# Reading an antibody interface with a bacterial BolA protein

The target is a bacterial transcriptional regulator of the BolA family: MAMTIEEIEQFIITAVPDAKIEVTDMGGDGEHYSAVVTAASFKGLSRLAQHRLVYDAFGGRMGEELHALKLTTRIAE

The starting binder is an antibody Fv, with heavy-chain and light-chain variable domains: VH: QVQLVQSGAEVKKPGSSVKVSCKASGGTLRKASIGWVRQAPGQGLEWVGSVFLLSDAVNYARKFQGRVTITADKSSNIAYMELTSLRFEDTAVYYCARANLGSGDDDDDDDDEQLEVWGQGTTVTVSS VL: QSALTQPPSASGSPGQSVTISCTGTYNDDDEDTYLSWYQQHAGKVPKLMIFEESKRPSGVPDRFSGSKSGNTASLTVSGLQAEDEADYYCSSSDVPLGKGVFGGGTKLTVL

Modelled complex:
Amino acid sequence: MAMTIEEIEQFIITAVPDAKIEVTDMGGDGEHYSAVVTAASFKGLSRLAQHRLVYDAFGGRMGEELHALKLTTRIAE
Amino acid sequence: QVQLVQSGAEVKKPGSSVKVSCKASGGTLRKASIGWVRQAPGQGLEWVGSVFLLSDAVNYARKFQGRVTITADKSSNIAYMELTSLRFEDTAVYYCARANLGSGDDDDDDDDEQLEVWGQGTTVTVSS
Amino acid sequence: QSALTQPPSASGSPGQSVTISCTGTYNDDDEDTYLSWYQQHAGKVPKLMIFEESKRPSGVPDRFSGSKSGNTASLTVSGLQAEDEADYYCSSSDVPLGKGVFGGGTKLTVL
């Protein structure tokens, strides 16, 4: 079963409580999502660390219920 | 300067367990990935598993799943790897290594930290 | 299953250049991949020589260079010196020392 936008947002905010999240269903297929995640807690972290922190929110669901997620991370001012 | 000091060499019987410690000094485990890598005599480097300390996510190589447990105590700056149901082929040097995941864009001192630090290794010998 | 394939050995004479390849099966559900190279002298701990495909840590000579094209990474050692005789490993992971794999290693012999 594919995740909804709301479920994706909820997993991310649980892992990164200060995040502002924009999720887009690219092509409307429920399989390919894009997310922009903005958080102050990303300050001082490399891009790979910011991305890993977000991806870890989904645990083993990556490649399963969440087939593809294109991620952009930003440091909040 | 961060240094990693591992627990001492171990001789174990088949079927037993070993728990290797890895203590960071001169720094912390925060903003770090801690990896465990082993090397059997005459063989290459083999990733065993890791912990990503920002998320506490732990990953294990498939061949070790079910037999390995990796933990970290951030307050004491000690990471652990426990391997159970030991076999003769588990004879190896076990390394812990810390990778700095800071960006250097921050007002912190992260850009002065070592990119990667390896422990001295812990020899585990599985023998009857 | 992801695997990194390296030649088991390579050799060169002092002053020459040697290139060691590292070829992986493309299987990327995660767009973020960290690629690194390690040098290990006999009886010593591994040393990070290249990170993020082509960058050198402070203290690593510029005669060590890394590149990647397609699913093949390359480590080039130019101006080969006797002390370069060691085992070399590539590694691919999600973050440094994170979920990933090592190549089988290449024994570099300086003739």

Residues are numbered sequentially along each chain, not by an antibody convention. The site on the target comprises a loop, Gly44 to Ser46, and the helical stretch that follows, Arg47 to Asp56, with Met62 and Leu69 nearby. Initially the heavy chain covers the loop and the helix face bearing Ala49, Leu53 and Asp56. The light chain meets target Arg47, Leu48 and His51, and both chains touch Arg52.

All structures and binding effects here are model predictions, not experimental findings. Each candidate is built on and compared with the reference, the best design so far, which at first is the starting binder.

## 1. Heavy-chain Lys31

Heavy-chain Lys31 to Leu, in CDR-H1, makes the modelled interface deteriorate. The lysine lies against target Leu45, and leucine might seem a natural partner for that greasy side chain. Yet the candidate has no reliable pose, so there are no new contacts to inspect. Lysine's long, flexible stem and polar tip may suit this edge of the site better than a branched hydrocarbon.

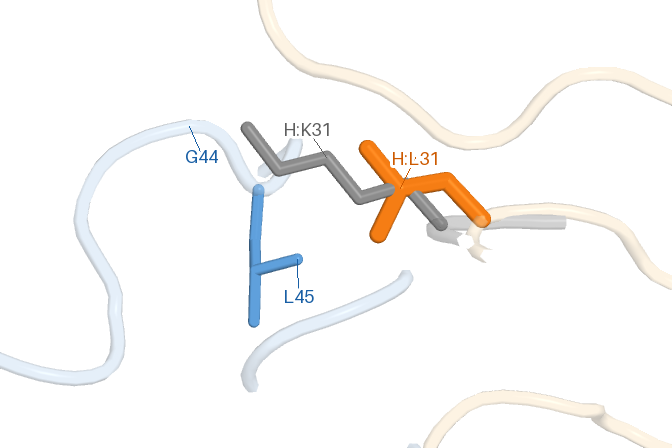
Heavy-chain Lys31 to Leu beside target Gly44 and Leu45, with the old side chain gray, the new one orange and target residues blue. Here and below, any dashes link polar atoms that lie close in one sampled model; the discussion ignores those that don't recur across predictions.

## 2. Heavy-chain Ser55

With heavy-chain Ser55 to Lys, in CDR-H2, the modelled interface deteriorates sharply. Serine sits against target Asp56 and hydrogen-bonds to it. Lysine could in principle form a salt bridge there, but no dependable binding arrangement emerges. The likely lesson is that a short hydroxyl fits this spot, and that complementary charge cannot make up for the wrong size.

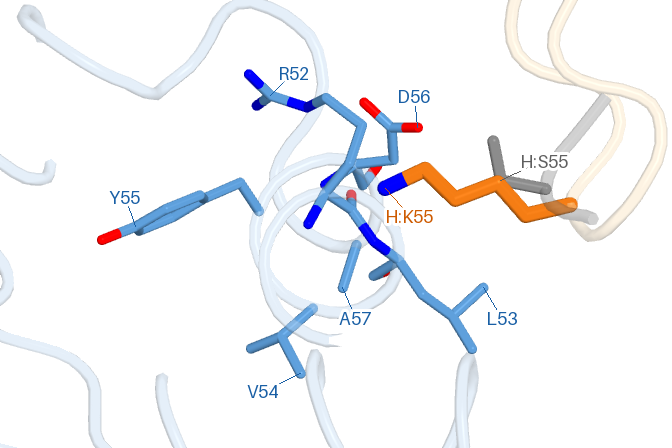
Heavy-chain Ser55 to Lys, laid onto the earlier pose, near target Arg52, Leu53 and Asp56.

## 3. Heavy-chain Leu115 and light-chain Thr33

This candidate pairs heavy-chain Leu115 to Pro with light-chain Thr33 to Val, and the modelled interface improves. Position 115, in CDR-H3, has no steady target contact with either residue. In CDR-L1, valine just grazes target Leu48, where threonine made no lasting contact.

Elsewhere, heavy-chain Asn59 gains a hydrogen bond to target Arg52, while packing is lost at target Lys43, Leu45 and Arg52. These shifts do not clearly explain the gain, which may come from loop shape. Both substitutions enter the reference.

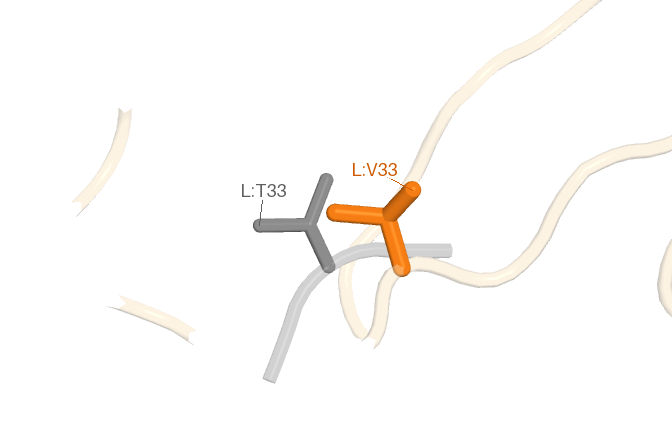
Light-chain Thr33 to Val, with no target residue near enough to be drawn.

## 4. Heavy-chain Phe52 and Leu101

When heavy-chain Phe52 to Tyr accompanies heavy-chain Leu101 to Tyr, the modelled interface deteriorates. In CDR-H2, Phe52 rests on target Ala49, Arg52 and Leu53, whereas tyrosine keeps only Arg52. In CDR-H3, Tyr101 retains the backbone pairing with target Ser46 and the contact with Ala49, and also reaches Leu48 and Arg52.

The light chain gains contacts with target Arg47, Tyr55 and Met62. However, target Arg52 loses its hydrogen bond to heavy-chain Asn59 and its salt bridge to light-chain Asp94. Two bulkier residues may disturb the arginine's surroundings, though their effects cannot be separated.

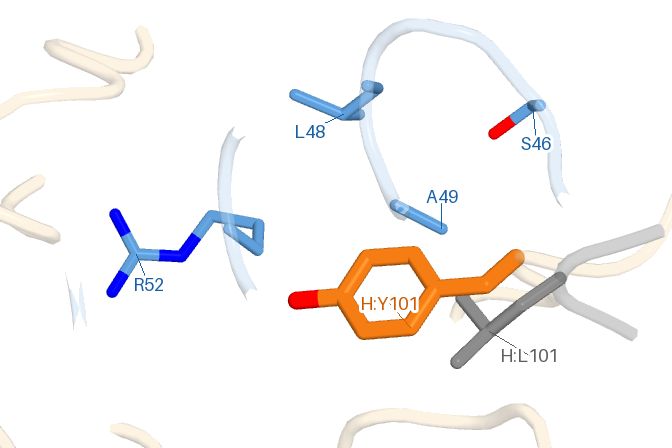
Heavy-chain Leu101 to Tyr among target Ser46, Leu48, Ala49 and Arg52.

## 5. Heavy-chain Leu54 and Ser55

Heavy-chain Leu54 to Phe and Ser55 to Asp together bring a large deterioration in the modelled interface. In the reference, these CDR-H2 neighbors touch target Leu45 and hydrogen-bond to target Asp56, respectively. The candidate cannot be placed with confidence. Aspartate would set one negative charge beside another, and phenylalanine may crowd the leucine's space, so either could be responsible.

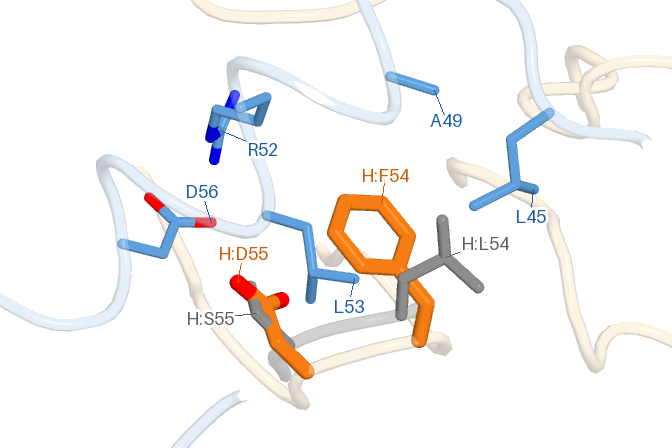
Heavy-chain Leu54 to Phe and Ser55 to Asp, laid onto the earlier pose, near target Leu45, Leu53 and Asp56.

## 6. Heavy-chain Phe52 and Ser103

Combining heavy-chain Phe52 to Pro with heavy-chain Ser103 to Pro makes the modelled interface deteriorate severely. Position 52 loses its hold on target Ala49, Arg52 and Leu53. Position 103, in CDR-H3, gives up its backbone hydrogen bond to target Gly44 and turns up against Tyr55 and Asp56, because the antibody now docks differently. Proline restricts the backbone and lacks an amide hydrogen, so it plausibly disrupts one or both loops.

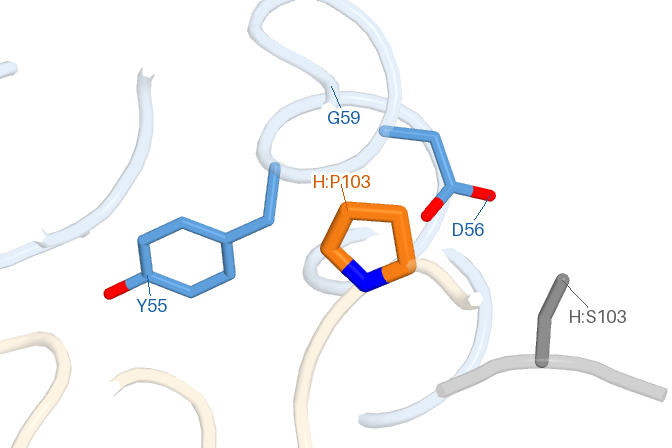
Heavy-chain Ser103 to Pro, with the old binder laid onto the new pose, near target Tyr55, Asp56 and Gly59.

## 7. Heavy-chain Phe52

Heavy-chain Phe52 to Leu, made alone, causes the modelled interface to deteriorate steeply. The ring's contacts with target Ala49, Arg52 and Leu53 give way to a complex with no trustworthy pose. Leucine is also hydrophobic, so greasiness alone seems insufficient. A flat ring may be what matters, since it can lie along the helix and against an arginine side chain.

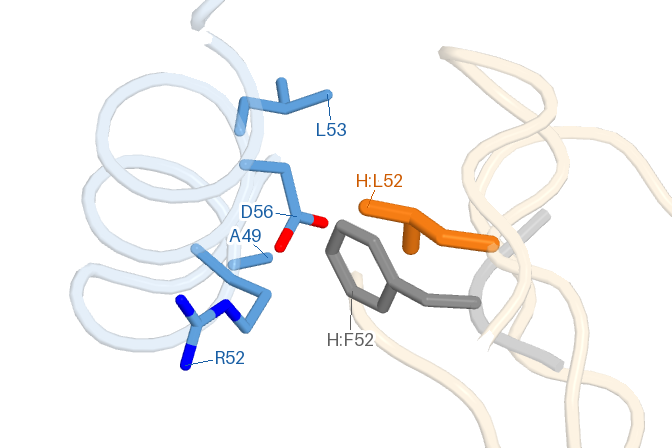
Heavy-chain Phe52 to Leu facing target Ala49, Arg52, Leu53 and Asp56.

## 8. Light-chain Asp32

After light-chain Asp32 to Glu, in CDR-L1, the modelled interface improves. Glutamate keeps aspartate's salt bridge to target Arg47 and adds contact with Leu48, while neighboring light-chain Glu31 gains a hydrogen bond to target Tyr55. The extra methylene probably gives the acid more freedom to reach a polar partner. Glu32 is carried forward.

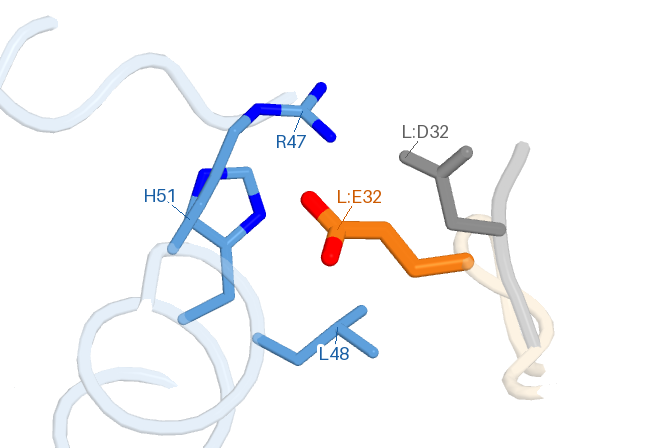
Light-chain Asp32 to Glu beside target Arg47, Leu48 and His51.

## 9. Heavy-chain Leu54

Changing heavy-chain Leu54 to Ile leads the modelled interface to deteriorate. Leucine touches target Leu45, and isoleucine touches both Leu45 and Leu53, so the contacts do not explain the result. Isoleucine branches closer to the backbone, which might strain CDR-H2. Touching more of the target need not mean fitting it better.

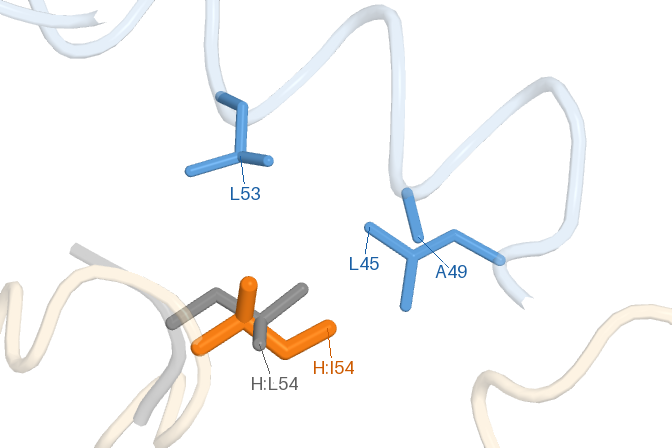
Heavy-chain Leu54 to Ile near target Leu45, Ala49 and Leu53.

## 10. Heavy-chain Leu53 and light-chain Ser93

Heavy-chain Leu53 to Ser arrives with light-chain Ser93 to Leu, and the modelled interface improves. Neither residue at heavy-chain position 53 holds a contact with the target. In CDR-L3, Leu93 settles against target Leu48, a hydrophobic pairing that serine did not provide.

Heavy-chain Lys31 gains a hydrogen bond to the backbone of target Gly44, heavy-chain Leu54 reaches target Leu53, and light-chain Val95 meets target Tyr55. Hydrogen bonds from heavy-chain Asn59 and light-chain Glu31 disappear, as does the contact between light-chain Glu32 and target Leu48. Glu32 now hydrogen-bonds to target Tyr55, with Glu31 bridging to Arg47.

The new hydrophobic packing is an appealing explanation, but neither substitution is tested alone. Both join the reference.

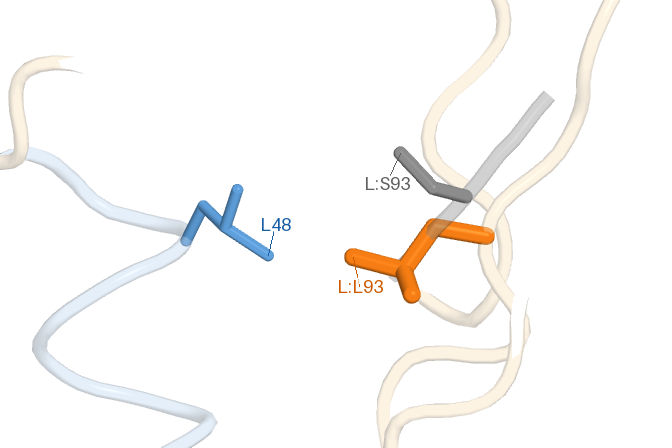
Light-chain Ser93 to Leu next to target Leu48.

## 11. Heavy-chain Ser103 and light-chain Glu32

With heavy-chain Ser103 to Tyr and light-chain Glu32 to Met, the modelled interface deteriorates. Ser103 pairs with the backbone of target Gly44 and touches Leu45, while tyrosine maintains neither contact. Methionine only brushes target Tyr55 and Leu69, without glutamate's hydrogen bond to Tyr55. Each chain loses a polar attachment, and either loss could matter.

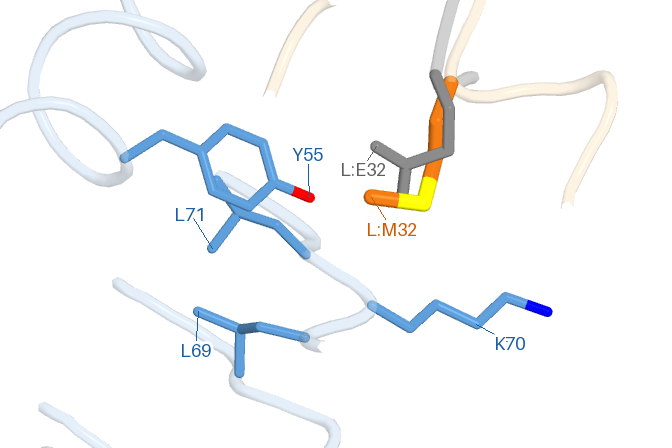
Light-chain Glu32 to Met near target Tyr55, Leu69, Lys70 and Leu71.

## 12. Light-chain Glu32 and Pro96

The modelled interface deteriorates under light-chain Glu32 to Ala plus light-chain Pro96 to Thr. Alanine cannot form the hydrogen bond to target Tyr55 and has no steady contact. In CDR-L3, threonine keeps proline's contact with target Tyr55 and adds Met62. The missing hydrogen bond is the more visible cost, although a looser CDR-L3 could contribute.

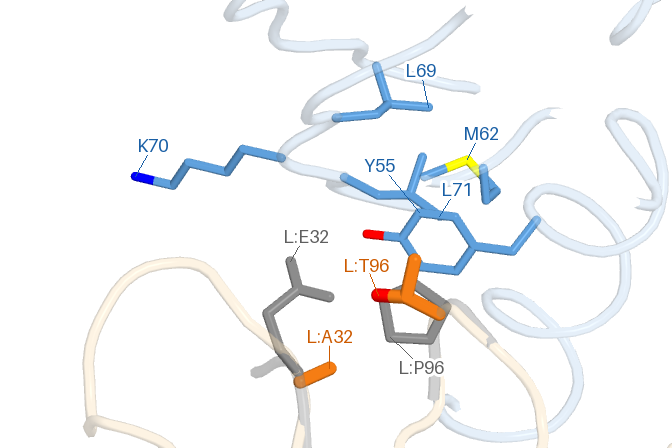
Light-chain Pro96 to Thr and Glu32 to Ala around target Tyr55, Met62 and Leu69.

## 13. Heavy-chain Ser55 and Ala57

Heavy-chain Ser55 to Glu and Ala57 to Pro make the modelled interface deteriorate greatly. Both original residues touch target Asp56, serine with a hydrogen bond, and neither replacement stays in contact. The heavy chain's own Asp56 now comes close to target Asp56, an unfavorable meeting of like charges.

Heavy-chain Lys31 and Leu54 also let go of the target's Gly44 and Leu45 loop, though light-chain Val95 picks up target His51. Added negative charge, a stiffened backbone or both may displace CDR-H2.

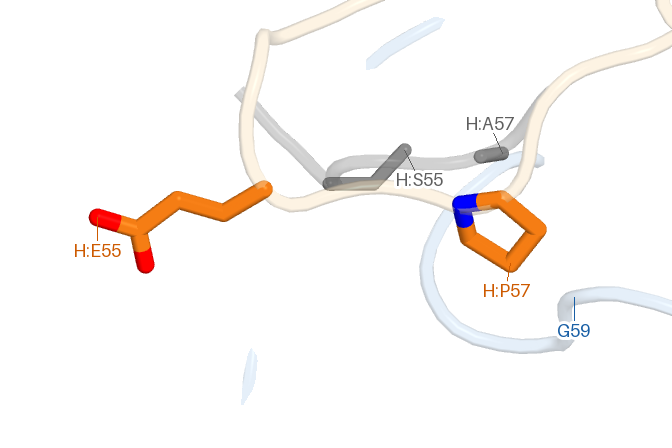
Heavy-chain Ser55 to Glu and Ala57 to Pro, with the old binder laid onto the new pose, near target Gly59.

## 14. Heavy-chain Ser103

Heavy-chain Ser103 to Gln leaves the modelled interface essentially unchanged. Glutamine preserves the backbone hydrogen bond to target Gly44 and the contact with Leu45, and also touches Ser46. A bond between backbones can survive a side-chain change if the loop keeps its shape, as it apparently does here but not in the proline and tyrosine candidates. The reference retains serine.

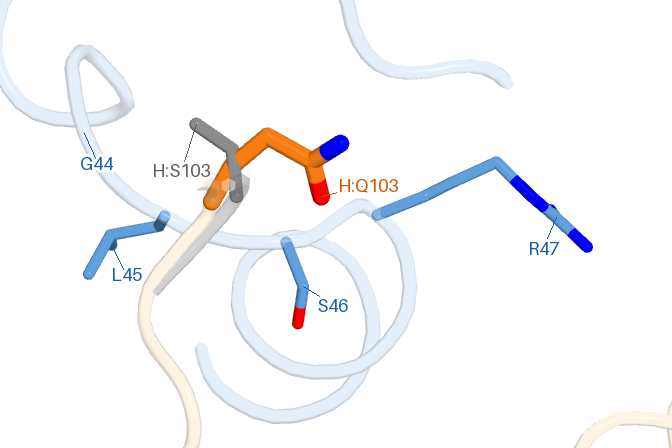
Heavy-chain Ser103 to Gln along target Gly44, Leu45, Ser46 and Arg47.

## 15. Heavy-chain Asn59 and light-chain Glu32

Pairing heavy-chain Asn59 to Leu with light-chain Glu32 to Asp makes the modelled interface deteriorate. Position 59, in CDR-H2, only skims target Arg52 with either side chain. Aspartate keeps the negative charge but scarcely reaches target Tyr55, and the hydrogen bond is gone. This agrees with candidate 8 in suggesting that length matters, although Leu59 may share the cost.

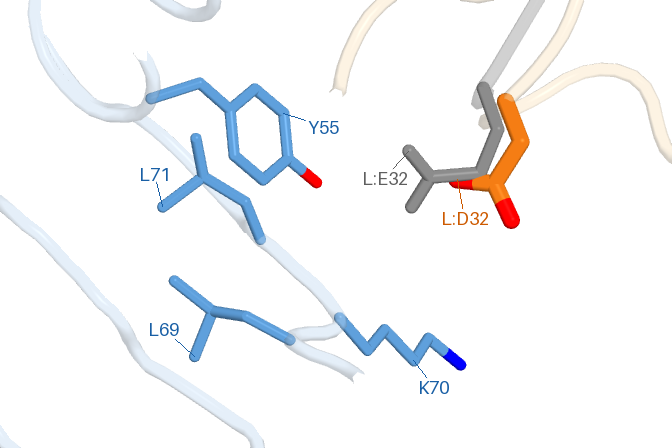
Light-chain Glu32 to Asp near target Tyr55, Leu69, Lys70 and Leu71.

## 16. Heavy-chain Phe52 and light-chain Pro96

With heavy-chain Phe52 to His and light-chain Pro96 to Ala, the modelled interface holds about level. Histidine stays against target Arg52 but loses Ala49 and Leu53. Alanine keeps proline's contact with target Tyr55 and adds Met62.

The two effects might cancel, or both might be small. Histidine's flat ring could supply what leucine lacked in candidate 7, and the same lost contacts seem unlikely to explain candidate 4 alone. Neither substitution is kept.

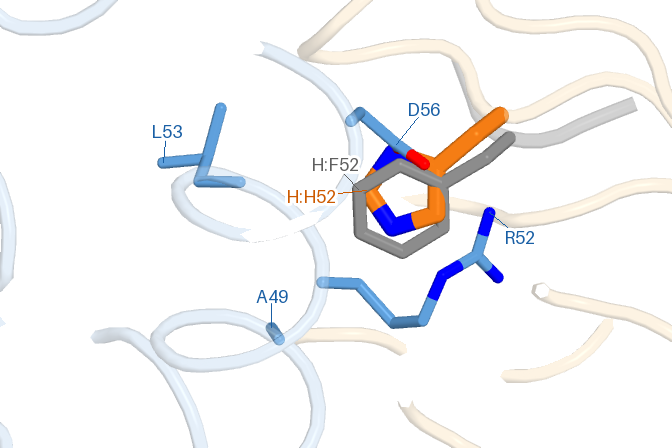
Heavy-chain Phe52 to His facing target Ala49, Arg52, Leu53 and Asp56.

## 17. Light-chain Val95 and Gly98

Light-chain Val95 to Ile and Gly98 to Glu, both in CDR-L3, produce a marked deterioration of the modelled interface. Isoleucine retains valine's contacts with target Leu48 and Tyr55 but loses Arg52. Glutamate lies against that arginine, which glycine hardly touched, yet it also approaches the negative charge of target Asp56.

Heavy-chain Lys31 loses target Gly44 and Leu45, and heavy-chain Ala57 loses target Asp56. Repulsion or added bulk may be shifting the whole Fv.

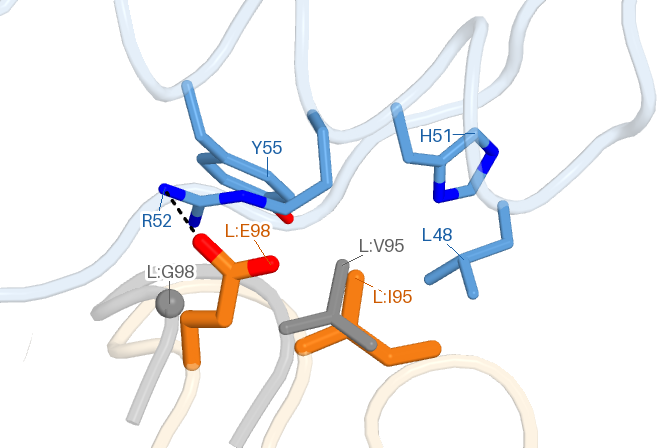
Light-chain Val95 to Ile and Gly98 to Glu beside target Leu48, His51, Arg52 and Tyr55.

## 18. Heavy-chain Lys31 and light-chain Leu97

For heavy-chain Lys31 to Ser with light-chain Leu97 to Tyr, the modelled interface deteriorates. Serine loses both lysine's hydrogen bond to target Gly44 and its contact with Leu45. In CDR-L3, tyrosine keeps leucine's contact with target Met62 and extends to Gly63. Together with candidate 1, this suggests that lysine's reach is useful, though the tyrosine's effect is not isolated.

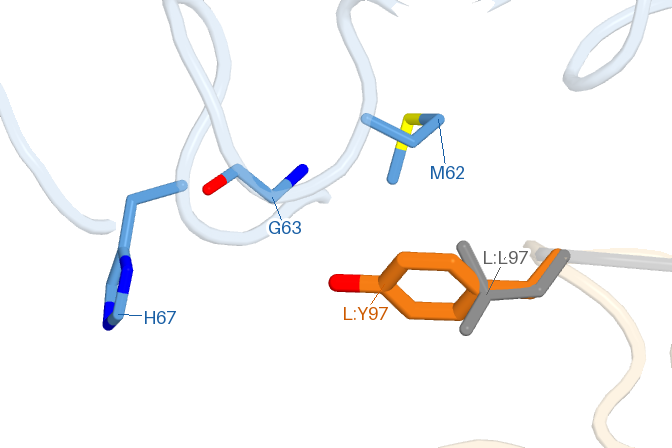
Light-chain Leu97 to Tyr near target Met62, Gly63 and His67.

## The resulting design

The best design overall is candidate 10: VH: QVQLVQSGAEVKKPGSSVKVSCKASGGTLRKASIGWVRQAPGQGLEWVGSVFSLSDAVNYARKFQGRVTITADKSSNIAYMELTSLRFEDTAVYYCARANLGSGDDDDDDDDEQPEVWGQGTTVTVSS VL: QSALTQPPSASGSPGQSVTISCTGTYNDDDEEVYLSWYQQHAGKVPKLMIFEESKRPSGVPDRFSGSKSGNTASLTVSGLQAEDEADYYCSSLDVPLGKGVFGGGTKLTVL

It carries heavy-chain Leu53 to Ser and Leu115 to Pro, with light-chain Asp32 to Glu, Thr33 to Val and Ser93 to Leu. Its modelled interface is greatly improved over the start and is predicted with confidence.

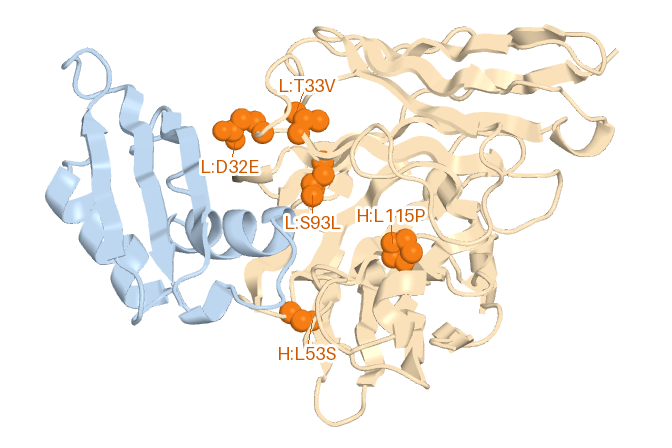
The whole final complex, with the target pale blue, the binder pale orange and side chains that differ from the start as orange spheres.

## What this target asks of a binder

Along the target's Gly44 to Ser46 loop, the predictions favor backbone hydrogen bonds from heavy-chain Leu101 and from position 103, where serine or glutamine serves. Heavy-chain Lys31 and Leu54 cover target Leu45. Against the helix, the predictions favor a flat ring at heavy-chain 52, with phenylalanine best supported, and small, uncharged heavy-chain Ser55 and Ala57 beside target Asp56.

On the light chain, the favored design surrounds target Leu48 with Tyr34, Leu93 and Val95, and covers target Tyr55 and Met62 with Pro96 and Leu97. Glutamates at 31 and 32 reach target Arg47 and Tyr55.

The predictions argue against extra acids near target Asp56, lysine at heavy-chain 55, and shortening light-chain Glu32 or heavy-chain Lys31. Prolines at the heavy chain's contact positions also fare poorly, though only tested in combinations. Even swaps between similar hydrophobic residues can be costly, so shape and reach deserve as much attention as chemical class.